Interviewer: The target is the RNA polymerase sigma-70 region 2 domain-containing protein from Deinococcus: MSIVSHVELGADAPLDVHAALLHDMVASKGSDMTACIQTFHRLLFALAARYPFPDPEEAVYLALSDIRHCCPGWTSSRLPAKVWVLAVAKRRFDQVARVNPSDERC

The starting design is a minibinder of 75 residues: PLSEEELVRILEEKHEIFLRRLLASFPTGRPPPPPESGGGADIIALIRYAAQYGVKPYKEEIAFVREFFELERRQ

Predicted structure:
């Protein structure tokens, strides 16, 4: 397959809107997360539905916090915007799910 | 059982609530407090139910997540 993801249509490839939003977020160092939250919250809840979280809102919040802190890595990753967002969120959700099953030992 | 139209409306209402809670909480640096009635678990159950029927407000998101897992790990 191609080394480079080509966008012939804006429907199912990295949309200009999603990538443009992440570029803006990177440029501002995440100073205003409003557009990111508005754009990605449904995708993040869809990911959270794969996990047995007692508090999925908290999990989504933590993923958004990681997205803000990790945002310089999006451009160097060369991943499509939605893929990068899910990768960061999944890493956080895996951590949250691991900690919750082990908390009984505290 | 819920009609597709009712499921869509309920999902949109629940997500507007959670969107507002996230937007309000993010500047404070703290996650939203859990809802008293366990509303977060309700949205997950609704999303899983919607996945069975492919309802439009979540159809693309659920499909994308499914493909993401297939690409990331195939054990």
């Amino acid at each position: 397959m191609s080394i480079v993801s080509h966008v012939e249509l804006g429907a199912d490839a990295p949309l200009d809107v999603h990538a443009a939003l992440l570029h803006d977020m990177v440029a501002s160092k995440g100073s205003d997360m409003t557009a990111c939250i508005q754009t990605f919250h449904r995708l993040l809840f869809a990911l959270a539905a794969r996990y047995p979280f007692p508090d999925p809102e908290e999990a989504v919040y933590l993923a958004l916090s990681d997205i803000r802190h990790c945002c310089p890595g999006w451009t160097s990753s060369r991943l499509p915007a939605k893929v990068w967002v899910l990768a960061v969120a999944k890493r956080r959700f895996d951590q949250v799910a691991r900690v919750n099953p082990s908390d009984e030992r505290c | 059982p819920l009609s597709e139209e009712e499921l869509v409306r309920i999902l949109e209402e629940k997500h507007e609530i959670f969107l507002r809670r996230l937007l309000a909480s993010f500047p404070t640096g703290r996650p939203p407090p859990p809802p008293e009635s366990g509303g977060g678990a309700d949205i997950i159950a609704l999303i899983r139910y919607a996945a069975q029927y492919g309802v439009k407000p979540y159809k693309e998101e659920i499909a994308f997540v499914r493909e993401f897992f297939e690409l990331e790990r195939r054990q």

How does it sit on the target?

Designer: Its first helix lays Phe18, Leu19, Leu22, Leu23 and Phe26 across a surface that includes target Ile37, Phe45 and Tyr61, and the following loop runs past that tyrosine. The second helix meets target Phe45, Ala49 and Pro56, while the third covers a largely nonpolar patch around target Leu43, Leu47 and Leu86. All the structures and binding effects discussed here are computed, not measured. Each step is compared with the best design so far, called the reference.

Interviewer: What happens with H15Q in the first helix together with E61W in the third?

Designer: The prediction is essentially unchanged, so neither replacement is kept. Binder His15 lies against target Arg42 and Phe45, whereas glutamine holds only Arg42. Tryptophan at binder position 61 also stays against Arg42 but gives up the glutamate's contact with target Leu43. Binder Ile47 and Tyr58 lose contacts too, and the separate effects of the replacements can't be told apart.

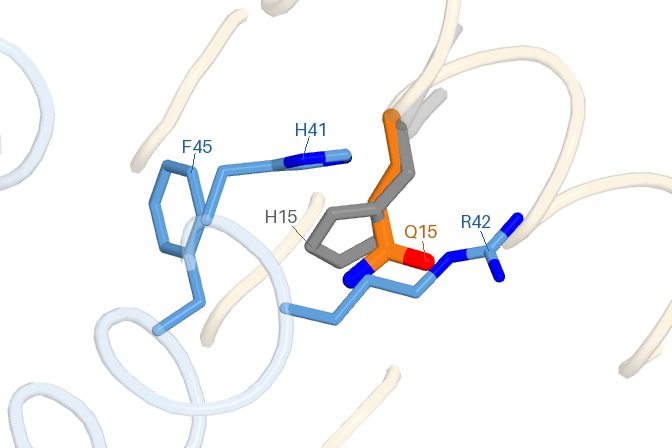
H15Q is shown with the old side chain in gray, the new one in orange, and target His41, Arg42 and Phe45 in blue. Dashes in these pictures mark polar contacts in a single prediction; some don't hold up in repeat predictions, and the text doesn't count them.

Interviewer: What about P57N, in the loop before the third helix?

Designer: It is expected to reduce affinity greatly, and is dropped. Binder Pro57 only grazes target Arg42, yet the asparagine variant can't be placed reliably on the target. So faint a contact doesn't explain the loss. Proline restricts the backbone, and may hold this loop in a shape that positions the next helix.

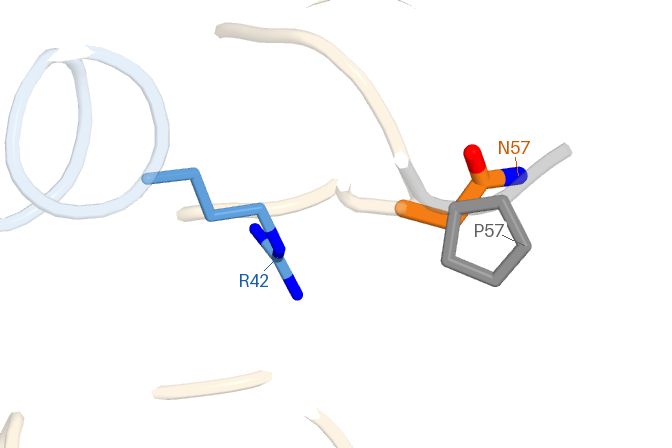
P57N is shown beside target Arg42.

Interviewer: How does F64L, in the third helix, fare?

Designer: It comes out level, and the reference stands. Binder Phe64 touches target Leu43, Lys82, Val83 and Leu86, and leucine keeps all but Val83. Neighboring binder Val65 also loses target Leu86. The aromatic ring appears dispensable here.

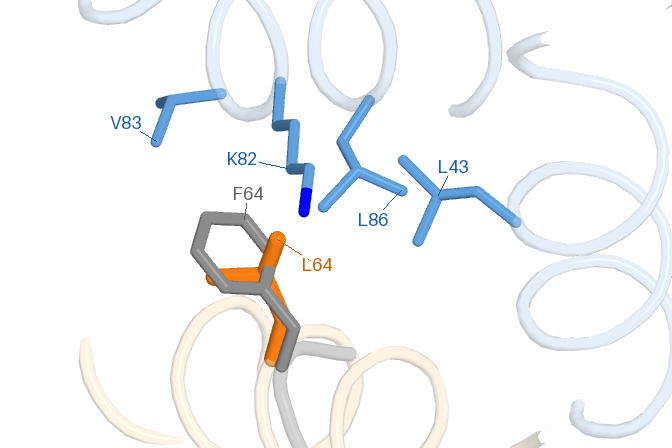
F64L is shown with target Leu43, Lys82, Val83 and Leu86.

Interviewer: And F68L, one turn further along?

Designer: The modelled interaction gets much weaker, so phenylalanine stays. Binder Phe68 rests against target Val83, Leu86, Ala87 and Lys90. With leucine, no dependable bound arrangement emerges, so there are no new contacts to compare. A plausible reading is that this patch needs the reach and broad face of a ring.

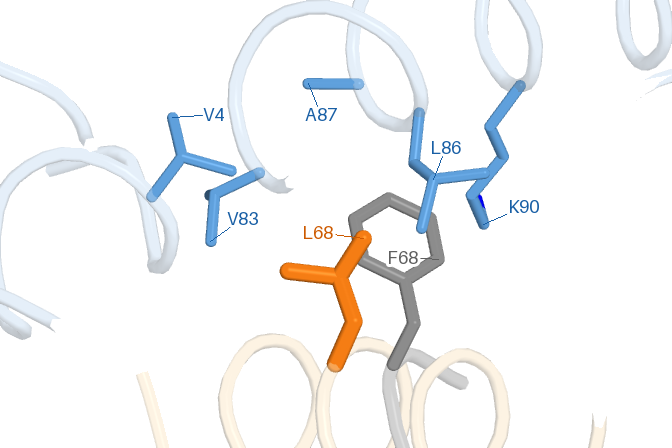
F68L is shown with target Val83, Leu86, Ala87 and Lys90.

Interviewer: What does V65A do in the same helix?

Designer: It comes out behind in the prediction and is discarded. Binder Val65 fits against target Ala46, Leu47 and Leu86, while alanine reaches only Leu47, probably leaving nonpolar space unfilled. Nearby contacts shift as well, and binder Arg66 ends up close to target Arg50, where the like charges could repel.

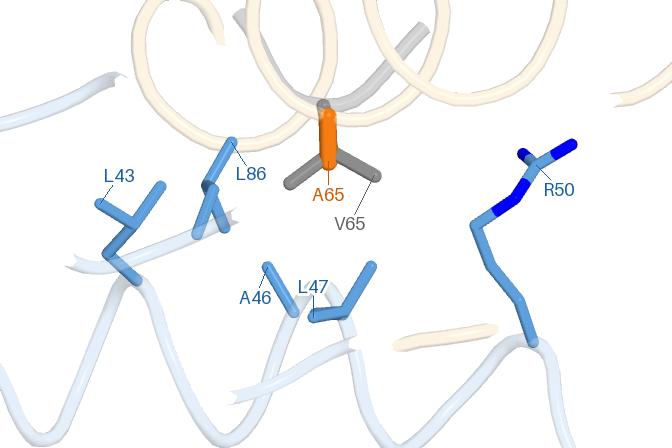
V65A is shown among target Leu43, Ala46, Leu47, Arg50 and Leu86.

Interviewer: How about Y58F, back in the preceding loop?

Designer: This replacement is expected to enhance affinity, and it becomes the reference. Binder Tyr58 touches target Arg42 and Ala46. Phenylalanine keeps only Arg42, and binder His15 loses target Phe45, so the contacts don't account for the gain. Perhaps the tyrosine's hydroxyl is costly to bury without a good hydrogen-bond partner.

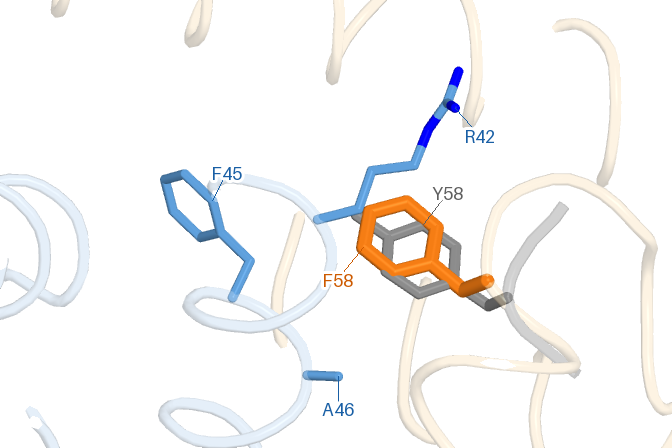
Y58F is shown with target Arg42, Phe45 and Ala46.

Interviewer: With Phe58 in the binder, what comes of I44L in the second helix?

Designer: Predicted affinity holds steady, and isoleucine stays. Either side chain meets target Ala48, Ala49 and Pro56, although binder Pro32 loses target Glu57 in the variant. This spot seems indifferent to how these equally sized nonpolar residues branch.

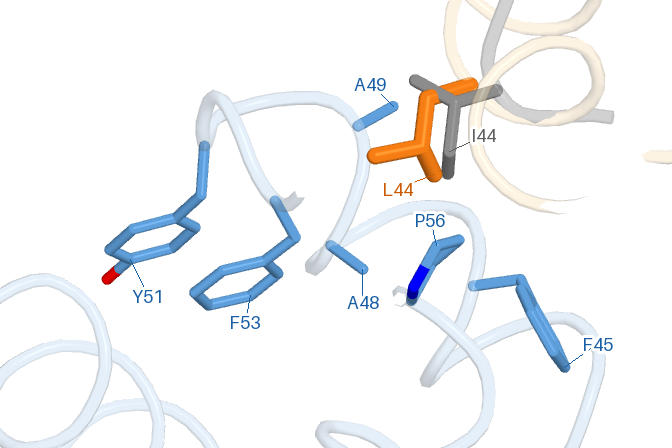
I44L is shown with target Phe45, Ala48, Ala49 and Pro56.

Interviewer: What is the outcome of F68Y?

Designer: The modelled interaction gets weaker, and the replacement is rejected. Tyrosine keeps target Val83 and Leu86 but loses Ala87 and Lys90. A new salt bridge between binder Glu12 and target Arg42 apparently doesn't compensate. Taken with the leucine result, this suggests the site prefers a ring without a polar tip.

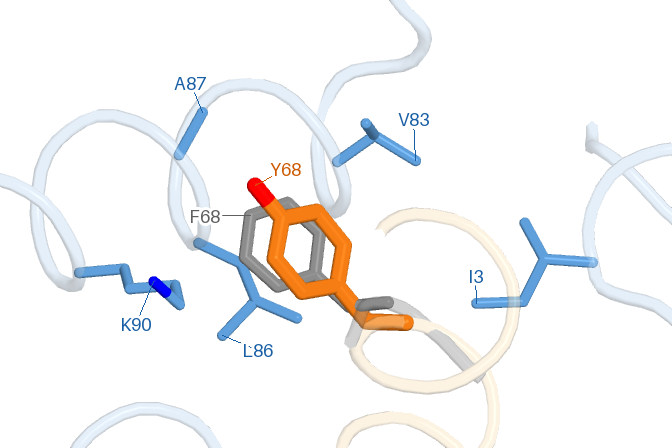
F68Y is shown against target Val83, Leu86, Ala87 and Lys90.

Interviewer: And R21E, in the first helix?

Designer: It is expected to reduce affinity, so arginine remains. Binder Arg21 lies against target Glu57 and forms a salt bridge with it. Glutamate makes no lasting contact, and binder Leu22 loses target Val60. The likely cause is swapping an attractive charge for one that the target's glutamate repels.

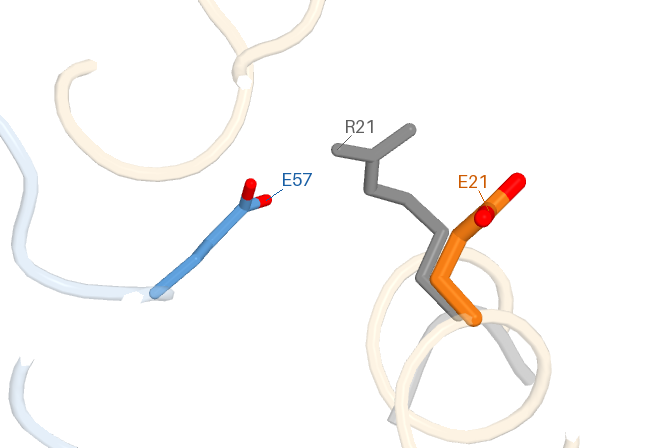
R21E is shown opposite target Glu57.

Interviewer: Where does I47M, in the second helix, land?

Designer: About even in the prediction, and it isn't adopted. Binder Ile47 touches target Phe45 and Ala49, and methionine keeps only Phe45. Elsewhere, gains and losses may cancel: binder Phe18 picks up target Val60, for example, while binder Ile44 loses target Ala48.

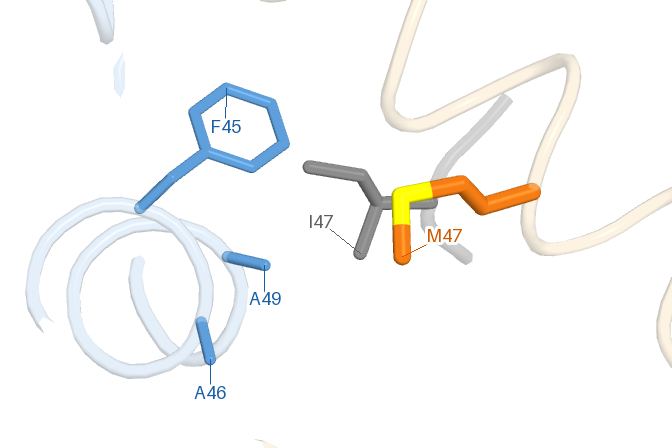
I47M is shown with target Phe45, Ala46 and Ala49.

Interviewer: The next step combines H15N and S25A in the first helix. What happens?

Designer: The pair comes out ahead in the prediction, and both enter the reference. Before this step, binder His15 touches and hydrogen-bonds to target His41 and Arg42. Asparagine still touches both but bonds only to His41. Binder position 25 just brushes target Tyr61 as either serine or alanine. These contacts offer no clear explanation. Alanine generally favors a helix more than serine does, but neither replacement can be credited alone.

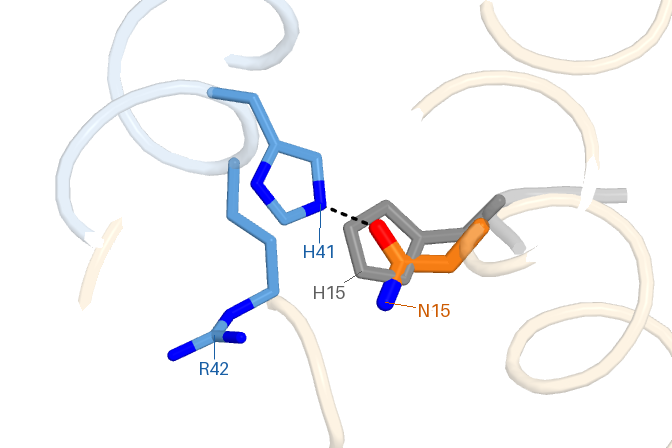
H15N is shown with target His41 and Arg42.

Interviewer: What does F64A do?

Designer: It leaves the modelled interaction about as strong as before, and isn't kept. Alanine only skims target Leu43 and Leu86 and gives up the ring's contacts with Lys82 and Val83, while binder Val65 loses target Leu86. As with leucine, the implication is that a well-packed residue can contribute little.

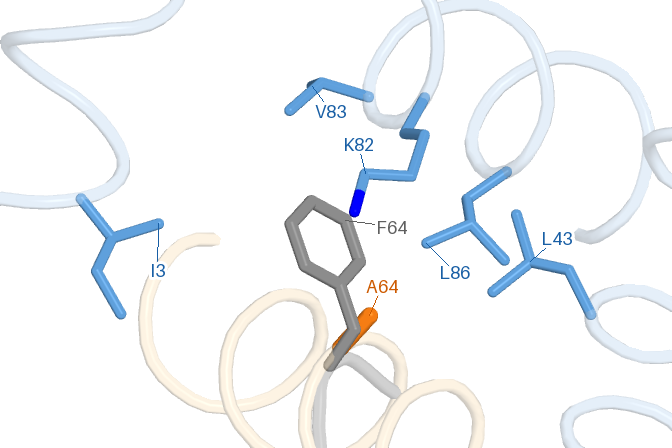
F64A is shown with target Ile3, Leu43, Lys82, Val83 and Leu86.

Interviewer: And A41R, in the second helix?

Designer: No real change in affinity is expected, so alanine stays. Binder Ala41 hardly reaches target Pro56, whereas the longer arginine lies along Pro54 and Pro56. It forms no salt bridge, and the added contact may merely offset the cost of ordering a flexible side chain.

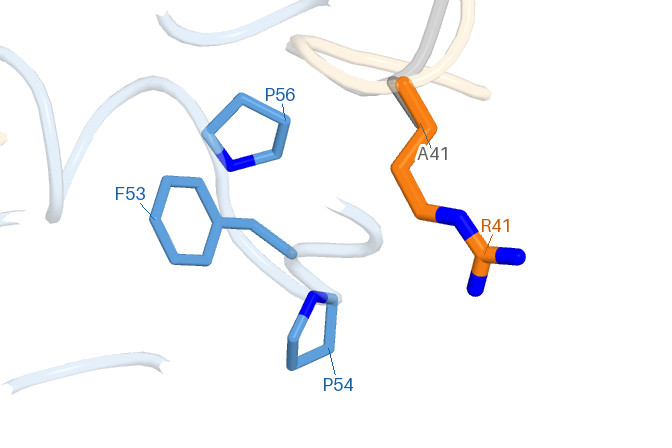
A41R is shown near target Phe53, Pro54 and Pro56.

Interviewer: What about I17Y in the first helix with P35A in the loop after it?

Designer: The prediction is a tie, and neither is carried forward. Binder position 17 has no persistent contact with either side chain, and position 35 stays at the fringe of target Glu57. Binder Val65 gains target Arg50 as binder Leu22 loses target Ile37. Both replaced positions look peripheral.

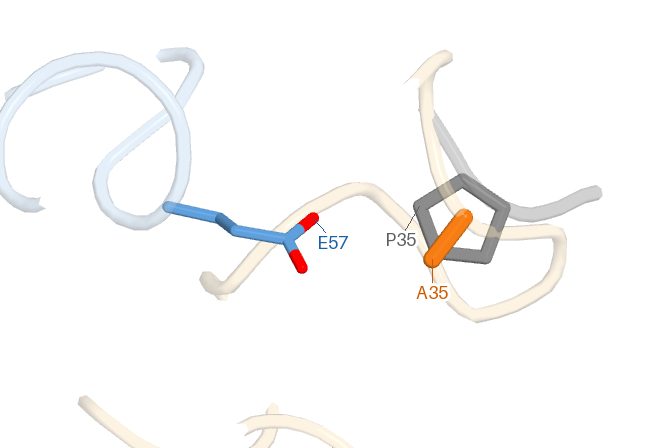
P35A is shown near target Glu57.

Interviewer: How does I43F, in the second helix, turn out?

Designer: The modelled interaction gets stronger, making this the new reference. Both isoleucine and phenylalanine sit against target Phe45, so the partner is unchanged. The larger aromatic side chain may fit the target's ring more closely, though the contacts alone don't establish that.

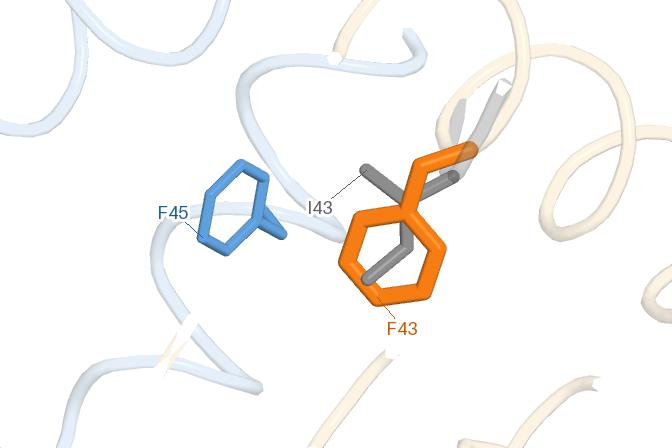
I43F is shown beside target Phe45.

Interviewer: What does A41R do with Phe43 in the binder?

Designer: It again comes out level in the prediction and is left out. Alanine lightly brushes target Pro54 and Pro56, and arginine settles against both. Fuller contact with this target loop seems to add little.

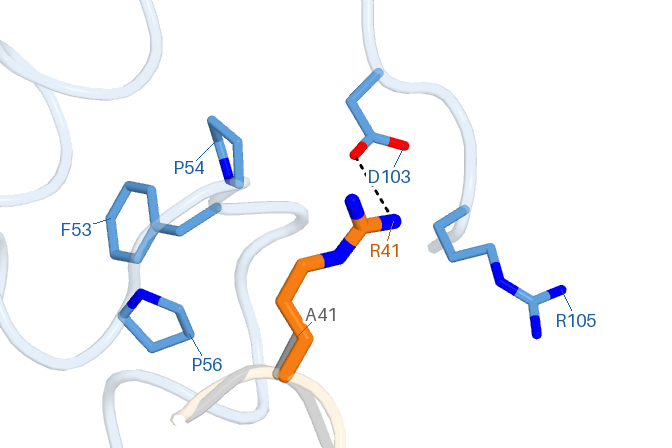
A41R is shown with target Phe53, Pro54, Pro56, Asp103 and Arg105.

Interviewer: And F69L, in the third helix?

Designer: Expected affinity is much the same, so the reference stands. Leucine preserves the contacts of binder Phe69 with target Leu47, Arg50 and Lys90. Arginine and lysine have long hydrocarbon stems, which either nonpolar side chain can presumably cover.

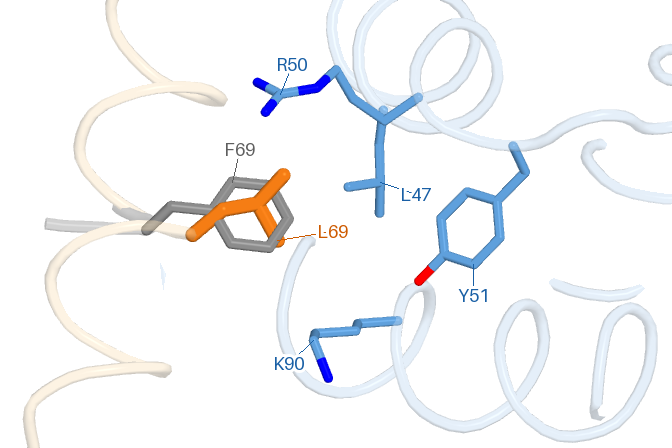
F69L is shown with target Leu47, Arg50, Tyr51 and Lys90.

Interviewer: What happens when P27N, at the end of the first helix, joins A41R?

Designer: The modelled interaction is about unchanged, and neither is retained. Binder position 27 makes no stable contact before or after, and Arg41 again firms up contact with target Pro54 and Pro56. Binder Ala25 gains target Tyr61, but the binder loop loses Arg30's backbone hydrogen bond to that tyrosine and Pro31's contact with target Glu58. These shifts may balance.

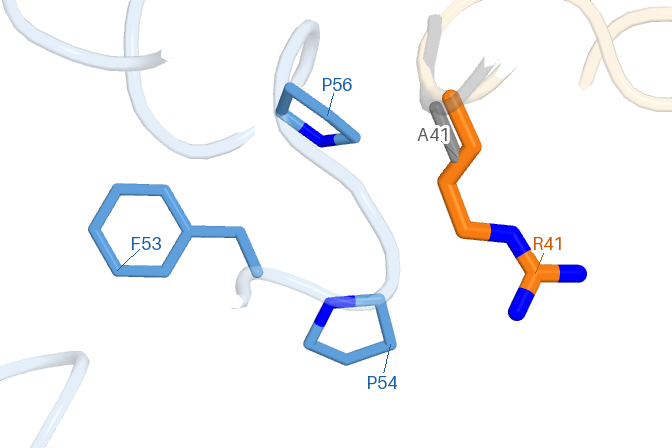
A41R is shown alongside target Phe53, Pro54 and Pro56.

Interviewer: How does F64A fare on the current reference?

Designer: It ties in the prediction once more, and phenylalanine stays. The ring's contacts with target Leu43, Lys82, Val83 and Leu86 shrink to a light touch on the leucines, and binder Val65 again loses target Leu86. That supports the inference that bulk is optional at binder position 64.

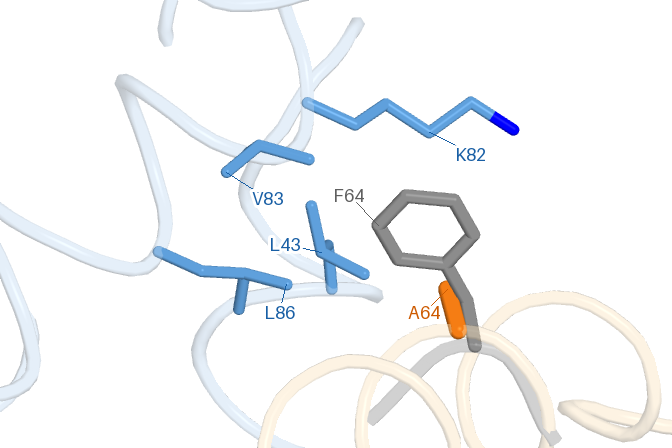
F64A is shown among target Leu43, Lys82, Val83 and Leu86.

Interviewer: Which design is best overall?

Designer: The one carrying H15N, S25A, I43F and Y58F, which comes out far ahead of the start in the prediction and has a confidently modelled interface: PLSEEELVRILEEKNEIFLRRLLAAFPTGRPPPPPESGGGADFIALIRYAAQYGVKPFKEEIAFVREFFELERRQ

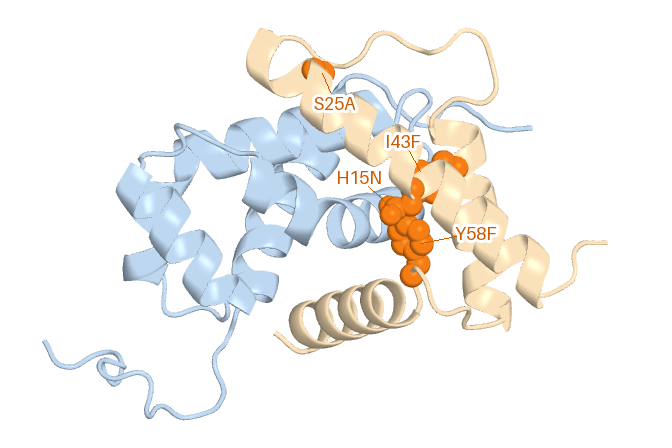
The whole final complex is shown with the target in pale blue, the binder in pale orange, and side chains that differ from the start as orange spheres.

Interviewer: So what does this target want from a binder?

Designer: The predictions favor a broad nonpolar face supported by well-placed polar partners. The clearest preferences in the binder are phenylalanine at 68 against target Val83, Leu86 and Ala87, valine's bulk at 65, a positive charge at 21 facing target Glu57, and proline at loop position 57. They also favor phenylalanine at binder positions 43 and 58, beside target Phe45 and Arg42 respectively, and binder Asn15 with Ala25 as a pair.

Binder Phe18, Leu19, Leu22, Leu23 and Phe26 supply much of the remaining modelled interface, and binder Arg48 hydrogen-bonds to the target backbone, but no step tests them. The binder tolerates other sizable nonpolar residues at 44, 47 and 69, and even alanine at 64, while arginine at 41 brings no predicted benefit.

What the predictions advise against in the binder is trading Phe68 for leucine or tyrosine, shrinking Val65, reversing the charge of Arg21, or exchanging the rigid Pro57 for asparagine.